User: The target is a bacterial thioredoxin-dependent peroxiredoxin, an enzyme that reduces peroxides. The site is mostly loops, with part of a helix and a strand, and the design is an 83-residue helical minibinder.

Target sequence: MSQKIIRVGDEIPLFALTDQNGKEFLIKNLIGRKKIVLFFYPKDFTPGCVREACSFRDQYDDFKNLGAEVIGISSDSLKSHQKFAEKYKLPYTLLSDTKGRVRKQFGVPKSVYGLLPGRMTYVIDEKGIVQLSFKNQFGTEKHIEQSLNLLKTQHNEIKLPN

Starting design: EEEDEDEEELENLTEEEREENIEESLQFLKESREILKQKKGPEYEFHYRIFRRIKRRAERARGLGTENEKDLFKLLDEIEREQ

In silico complex, binder last:
């Protein structure tokens, strides 16, 4: 028997972390109310993470219209997240997982010869069940594309190309 | 004083895992290169430390012989000369 890694079909573990405004964020408060796009990223202010965060920002209205809350998680401090959100005008929640506890609960693998936390995105339905588990360290915009495509498919609004 | 000296276990990676690490490292280094040329600021120290560690771990895992592996070591050499 090996340890469980959170994947499609699993119920997410419940957790609480501090957001960039210093407030306690309880993931359970979204269960039953919102779909969740939870993206784990390596580190604030690095070029790939800036692109990923800004891509989620640029599509934020689309996520909201599909009933999804966008949430970013990294091991950066609350102060770093506050500066990151201010500089790039990020409208969504950033959570401080300073000891990597929540990342371990989800089983997010490391990348770059084990030197960086992995880049991974989960799409979670309103029941707290994972619908997408997407890992791609260098295809930063693919995280947004994959998440939106899944949510659009589930919304039954697939009419259109791409 | 245990630090990151036990990277030798990375030698047991599968070919697919080695190739994935090479591709990820290439992307990281391409994105970091301009920061590494500036040689100053808080972002420099982080990127330089990761660059040095990629170099050591890639050398430890070397042997795949793919075009991407050759590209990685070429890029590492170029960045080293720019330091």
């Amino acid at each position: 028997m090996s340890q469980k890694i959170i994947r499609v079909g699993d119920e997410i573990p419940l957790f609480a972390l501090t957001d960039q405004n210093g407030k306690e964020f309880l993931i359970k408060n979204l269960i039953g109310r919102k779909k969740i796009v939870l993206f784990f990223y390596p580190k604030d202010f690095t070029p790939g993470c800036v692109r990923e965060a800004c891509s989620f920002r640029d599509q934020y209205d689309d996520f909201k219209n599909l009933g999804a809350e966008v949430i970013g998680i990294s091991s950066d401090s609350l102060k770093s997240h506050q500066k990151f959100a201010e500089k790039y005008k990020l409208p969504y929640t950033l959570l401080s997982d300073t000891k990597g506890r929540v990342r371990k609960q989800f089983g997010v693998p490391k990348s770059v010869y084990g030197l960086l936390p992995g880049r991974m995105t989960y799409v979670i339905d309103e029941k707290g069940i994972v619908q997408l588990s997407f890992k791609n360290q260098f295809g930063t915009e693919k995280h947004i594309e994959q998440s939106l495509n899944l949510l659009k498919t589930q919304h039954n609004e697939i009419k259109l190309p791409n | 004083e245990e630090e990151d000296e036990d990277e030798e276990e990375l030698e047991n990676l599968t070919e697919e895992e080695r190739e994935e690490n090479i591709e990820e490292s290439l992307q990281f280094l391409k994105e970091s290169r301009e920061i590494l040329k500036q040689k100053k600021g808080p972002e420099y120290e982080f990127h330089y430390r990761i660059f040095r560690r990629i170099k050591r771990r890639a050398e430890r895992a070397r042997g795949l012989g793919t075009e991407n592996e050759k590209d990685l070591f070429k890029l590492l050499d170029e960045i080293e000369r720019e330091q």

How are mutations judged?

Expert: Each trial mutates the incumbent, the best binder so far, and is compared with it. All structures and binding effects here are computed, not measured.

User: The first trial is Ser25Asn. In binder helix 2, Ser25 only grazes target Val112 and Tyr113. What happens?

Expert: Predicted affinity decreases sharply. The mutant cannot be placed reliably on the target, so contacts offer no explanation, though there may be little room for a larger side chain.

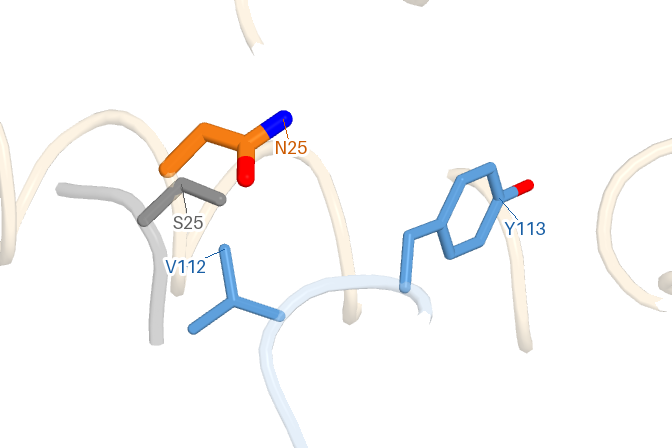
Ser25Asn is shown near target Val112 and Tyr113, with the old side chain gray, the new one orange and target residues blue. Here and below, any dashes link polar atoms that lie close in one sampled model; the discussion ignores those that don't recur across predictions.

User: What about Glu31Ser + Ala61Tyr? Glu31, in helix 2, touches target Pro47, hydrogen-bonds to the Gly48 backbone and forms a salt bridge with Arg51. Ala61, in helix 3, brushes target Tyr113.

Expert: The predicted effect is neutral, and the incumbent stays. Neither new residue holds a steady contact, while binder Phe28 gains target Phe138. The glutamate's contacts may be dispensable here, or their loss may be offset.

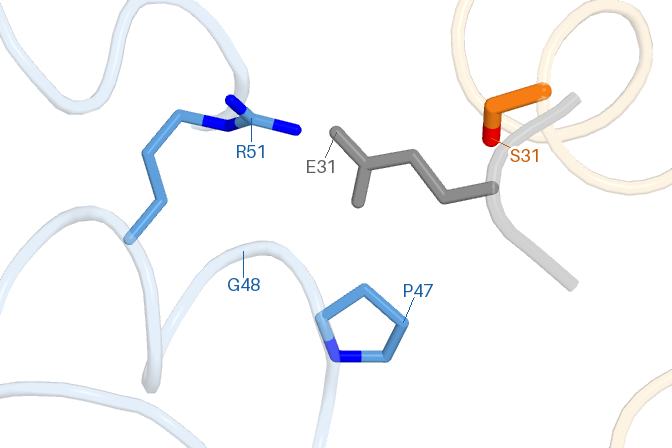
Glu31Ser is shown with target Pro47, Gly48 and Arg51.

User: And Glu24Lys? This helix 2 glutamate lies against target Ser111, Val112, Gln137 and Phe138, hydrogen-bonds to the Val112 backbone and pairs with Lys135.

Expert: It ranks lower. Lys24 retains only target Phe138, and binder Glu20 also loses its salt bridge to target Lys135. Lysine probably suffers because it cannot accept the backbone hydrogen bond and brings like charges together.

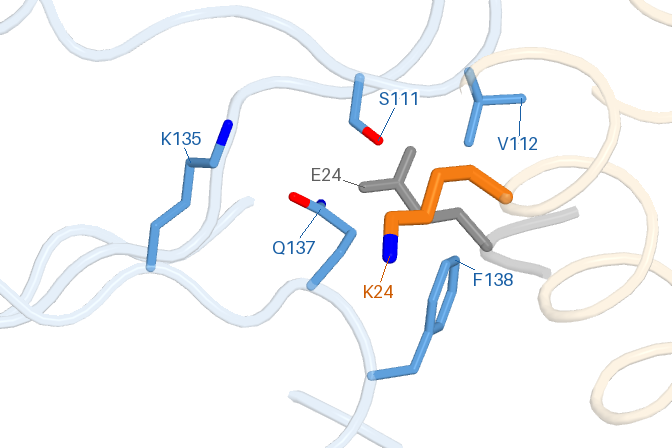
Glu24Lys is shown with target Ser111, Val112, Lys135, Gln137 and Phe138.

User: What does Phe46Arg do in helix 3, where the ring rests on target Lys43?

Expert: Predicted affinity is about unchanged, so the incumbent stays. Arg46 only skims target Lys43 and Thr46, while binder Ala61 settles against target Tyr113. An aromatic ring seems optional here.

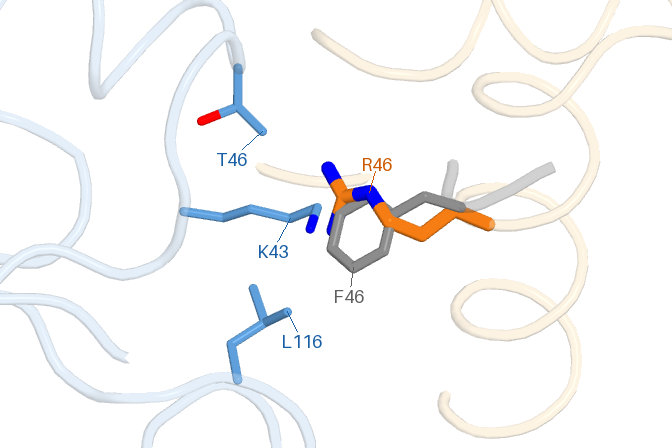
Phe46Arg is shown with target Lys43, Thr46 and Leu116.

User: Next is Ile22Arg + His47Tyr. Ile22 in helix 2 lightly touches target Tyr113, as His47 in helix 3 does target Thr46.

Expert: The pair is predicted to impair binding. Arg22 still grazes target Tyr113, and Tyr47 grazes target Thr46 and Pro47. Binder Glu24 and Ala58 lose their packing against target Ser111 and Tyr113, respectively. That may reflect a shifted fit, but neither mutation can be singled out.

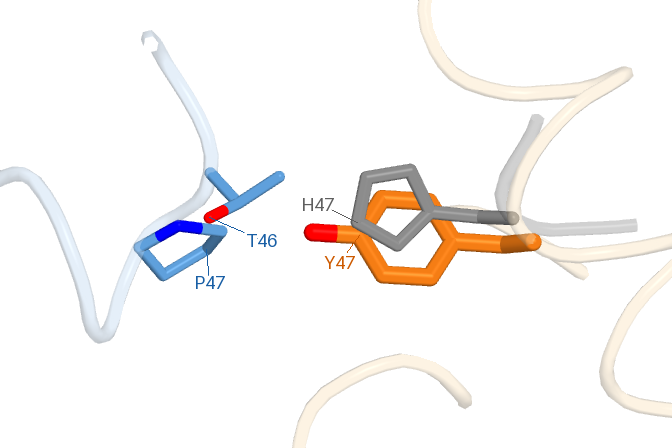
His47Tyr is shown with target Thr46 and Pro47.

User: How does Glu43Leu fare? Early in helix 3, Glu43 scarcely reaches target Phe45.

Expert: Predicted affinity increases, and this becomes the incumbent. Leu43 lies against target Phe45 and Thr46, while binder Phe28 gains target Phe138 and binder Phe46 gains target Thr46. A nonpolar side chain likely suits this largely hydrophobic patch better than a carboxylate does.

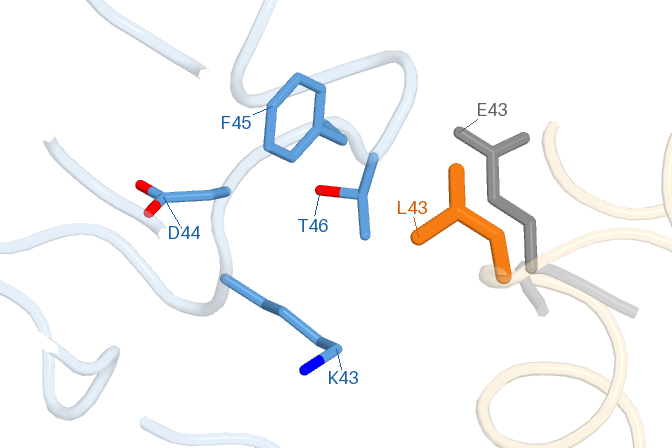
Glu43Leu is shown with target Lys43, Asp44, Phe45 and Thr46.

User: What about Glu24Trp? In this incumbent, Glu24 hydrogen-bonds to the target's Val112 backbone and touches Val112, Gln137 and Phe138.

Expert: The predicted effect is negative. Trp24 keeps target Gln137 and Phe138 but loses Val112, hydrogen bond included. As with lysine, packing apparently cannot replace the carboxylate's polar contact.

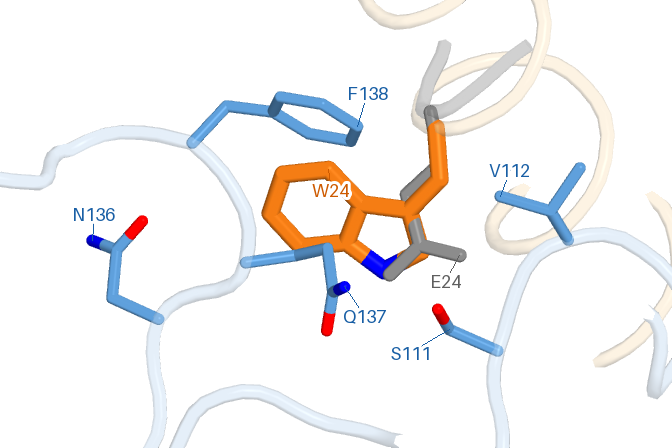
Glu24Trp is shown with target Ser111, Val112, Asn136, Gln137 and Phe138.

User: And Lys74Arg, in helix 4, where the lysine has no lasting contact with the target?

Expert: It ranks about level and is not kept. Arginine makes no stable contact either, as might be expected of a charge-preserving swap away from the interface.

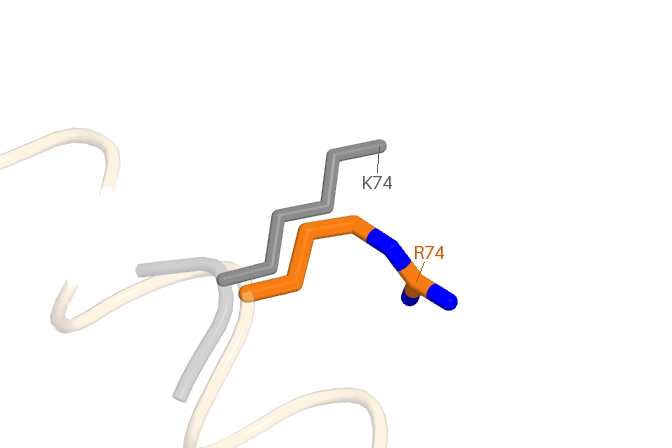
Lys74Arg is shown with no target residue near enough to draw.

User: Then comes Lys30Glu + Leu43Glu. Lys30 in helix 2 has no steady target partner, while Leu43 rests on target Phe45 and Thr46.

Expert: This is predicted to diminish binding. Glu30 also finds no partner, and Glu43 hardly reaches target Phe45. Undoing the earlier Glu43Leu gain is the likely cause, though Lys30Glu is not tested alone.

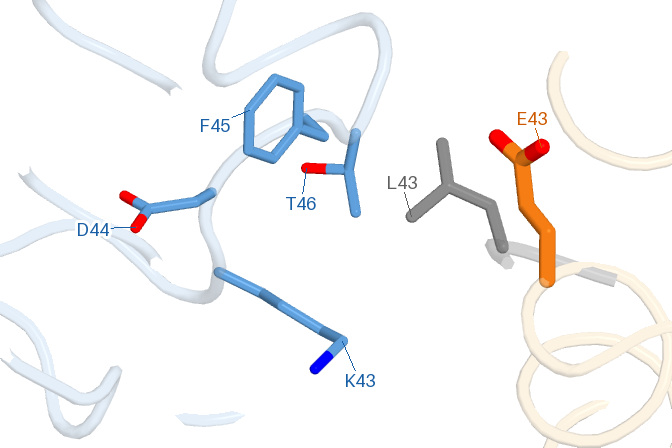
Leu43Glu is shown with target Lys43, Asp44, Phe45 and Thr46.

User: What of Arg18Phe + Leu43Trp? Arg18 in helix 2 brushes target Tyr113, and Leu43 again sits on target Phe45 and Thr46.

Expert: The design ranks far lower. Both new residues keep those partners, but binder Glu31 loses target Phe138 and binder Phe46 loses target Thr46. The bulky indole might displace its neighbours, although Arg18Phe could also be responsible.

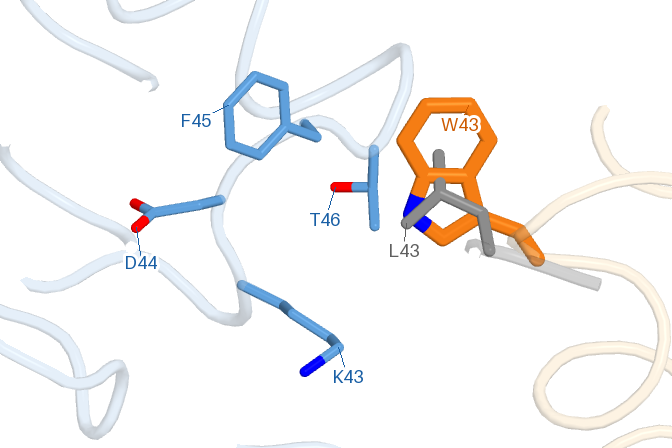
Leu43Trp is shown with target Lys43, Asp44, Phe45 and Thr46.

User: How about Ile54Leu? In helix 3, Ile54 contacts target Val112 and Leu115.

Expert: It is predicted to improve binding and joins Glu43Leu in the incumbent. Leu54 keeps both partners and adds target Tyr113, although binder Phe28 loses target Leu116 and Phe138. Moving the branch one carbon outward probably fits this hydrophobic loop better.

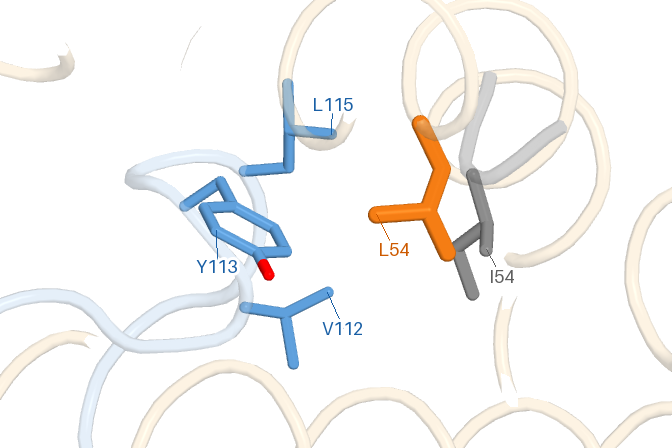
Ile54Leu is shown with target Val112, Tyr113 and Leu115.

User: And Glu31Met? Glu31 currently forms a salt bridge with target Arg51 and touches target Phe138.

Expert: The predicted effect is strongly negative. Met31 keeps target Phe138 but has no salt bridge, and binder Ile35, Leu43 and Phe46 lose target Pro47, Phe45 and Lys43, respectively. Since Glu31Ser + Ala61Tyr gives up the bridge without a net cost, this wider loosening may matter more than the charge alone.

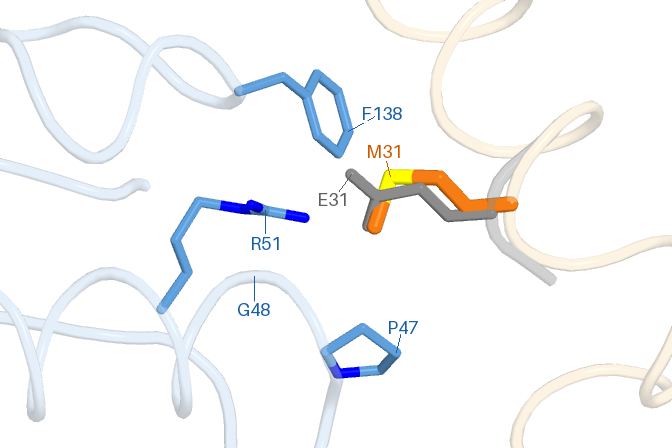
Glu31Met is shown with target Pro47, Gly48, Arg51 and Phe138.

User: What does Phe46Tyr do, with Phe46 now lying against target Lys43 and Leu116?

Expert: Predicted affinity hardly moves, and phenylalanine stays. Tyr46 contacts target Lys43 and Thr46, so the hydroxyl seems tolerated without adding anything.

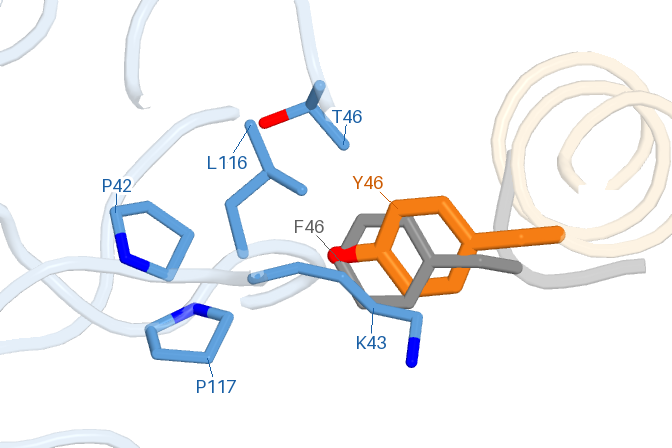
Phe46Tyr is shown with target Pro42, Lys43, Thr46, Leu116 and Pro117.

User: And Phe46Asp, starting from those same contacts?

Expert: Predicted affinity decreases. Asp46 only grazes target Lys43 despite their opposite charges, and binder Leu43 loses target Phe45. With phenylalanine, tyrosine and arginine all tolerated, aspartate may be too short, or its negative charge unsuitable.

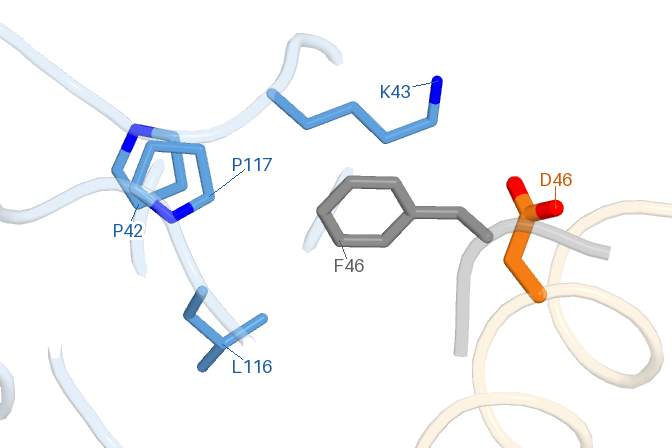
Phe46Asp is shown with target Pro42, Lys43, Leu116 and Pro117.

User: Next is Asn21Asp + Ile50Leu. Asn21 in helix 2 leans on target Tyr113 and hydrogen-bonds to its backbone. Ile50 in helix 3 contacts target Leu115 and Leu116.

Expert: Together they are predicted to impair binding severely. Asp21 hydrogen-bonds to the backbone of target Val112 and Tyr113, but Leu50 scarcely meets the two target leucines. Binder Glu20 loses its salt bridge and Glu24 its backbone hydrogen bond. Those losses seem to outweigh gains such as a bridge from binder Asp6 to target Lys110, but the two mutations cannot be separated.

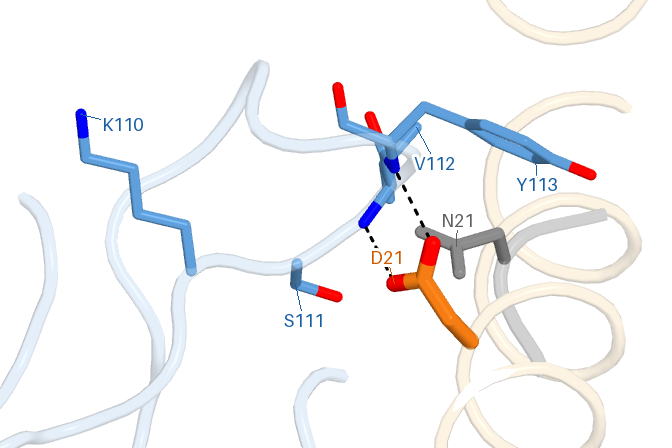
Asn21Asp is shown with target Lys110, Ser111, Val112 and Tyr113.

User: What about Gln27Trp + Ala58Tyr? Gln27 in helix 2 touches target Phe138, and Ala58 in helix 3 touches target Tyr113.

Expert: The pair ranks lower. Trp27 adds target Gln137 and Tyr58 adds a hydrogen bond to target Tyr113, but binder Ile50 and Ala61 lose target Leu116 and Tyr113, respectively. Either large ring may gain contacts at its neighbours' expense.

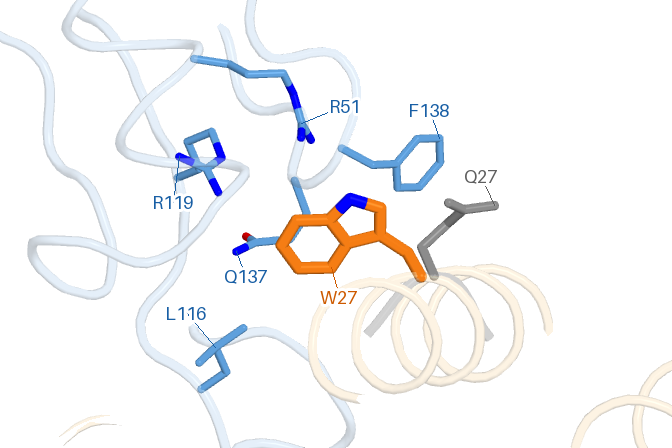
Gln27Trp is shown with target Arg51, Leu116, Arg119, Gln137 and Phe138.

User: And Leu43Ala + His47Tyr? Leu43 covers target Phe45 and Thr46, and His47 now rests on that threonine too.

Expert: The pair is predicted to boost binding and is carried forward. Ala43 keeps target Thr46, and Tyr47 spans target Thr46 and Pro47. Binder Pro42 now meets target Phe45, and binder Phe46 reaches the target's own Pro42. The smaller alanine may let the tyrosine settle closer. Neither earns the credit alone, and His47Tyr ranks lower when paired with Ile22Arg, so context probably matters.

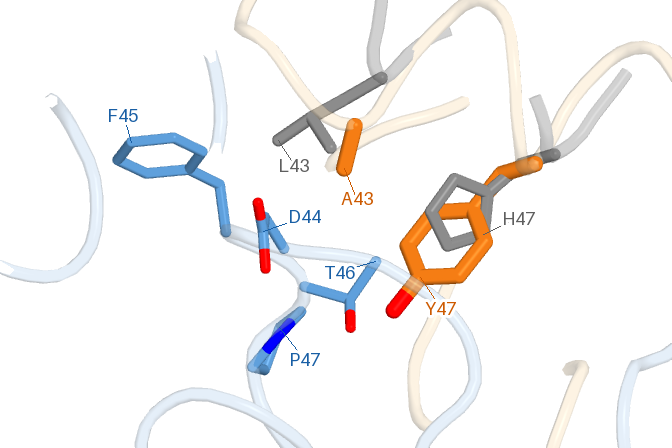
Leu43Ala + His47Tyr is shown with target Asp44, Phe45, Thr46 and Pro47.

User: Which design is best overall?

Expert: The current incumbent, which differs from the start by Glu43Ala + His47Tyr + Ile54Leu. It ranks far higher than the starting design, and its interface is predicted with confidence.

Final design: EEEDEDEEELENLTEEEREENIEESLQFLKESREILKQKKGPAYEFYYRIFRRLKRRAERARGLGTENEKDLFKLLDEIEREQ

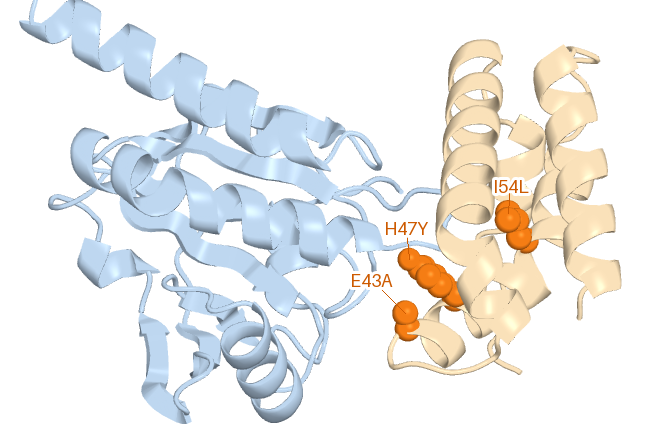
The final complex is shown with the target pale blue, the binder pale orange and side chains that differ from the start as orange spheres.

User: So what does this target want from a binder?

Expert: The predictions favor close, mostly nonpolar packing on two patches. At the target loop from Val112 to Leu116, binder Ile50, Leu54 and Ala58 supply that packing, with leucine preferred to isoleucine at 54, while binder Asn21 and Arg57 hydrogen-bond to the target's Tyr113 backbone. At the target stretch from Pro42 to Pro47, they favor a modest nonpolar residue at binder position 43, either leucine or, better, alanine paired with Tyr47. Binder position 46 accepts a large side chain, aromatic or arginine.

They also favor keeping the acidic residues of helix 2, where binder Glu20 and Glu24 pair with target Lys135, and binder Glu31 with target Arg51. The case is clearest for Glu24, which also hydrogen-bonds to the target's Val112 backbone.

The predictions argue against asparagine at binder position 25, lysine or tryptophan at 24, methionine at 31, glutamate at 43 and aspartate at 46. Large rings at 18, 27, 43 and 58 are suspect, as are Asn21Asp, Ile22Arg and Ile50Leu, though each is seen only in a pair. New contacts tend to be favored only when the surrounding packing and hydrogen bonds largely survive.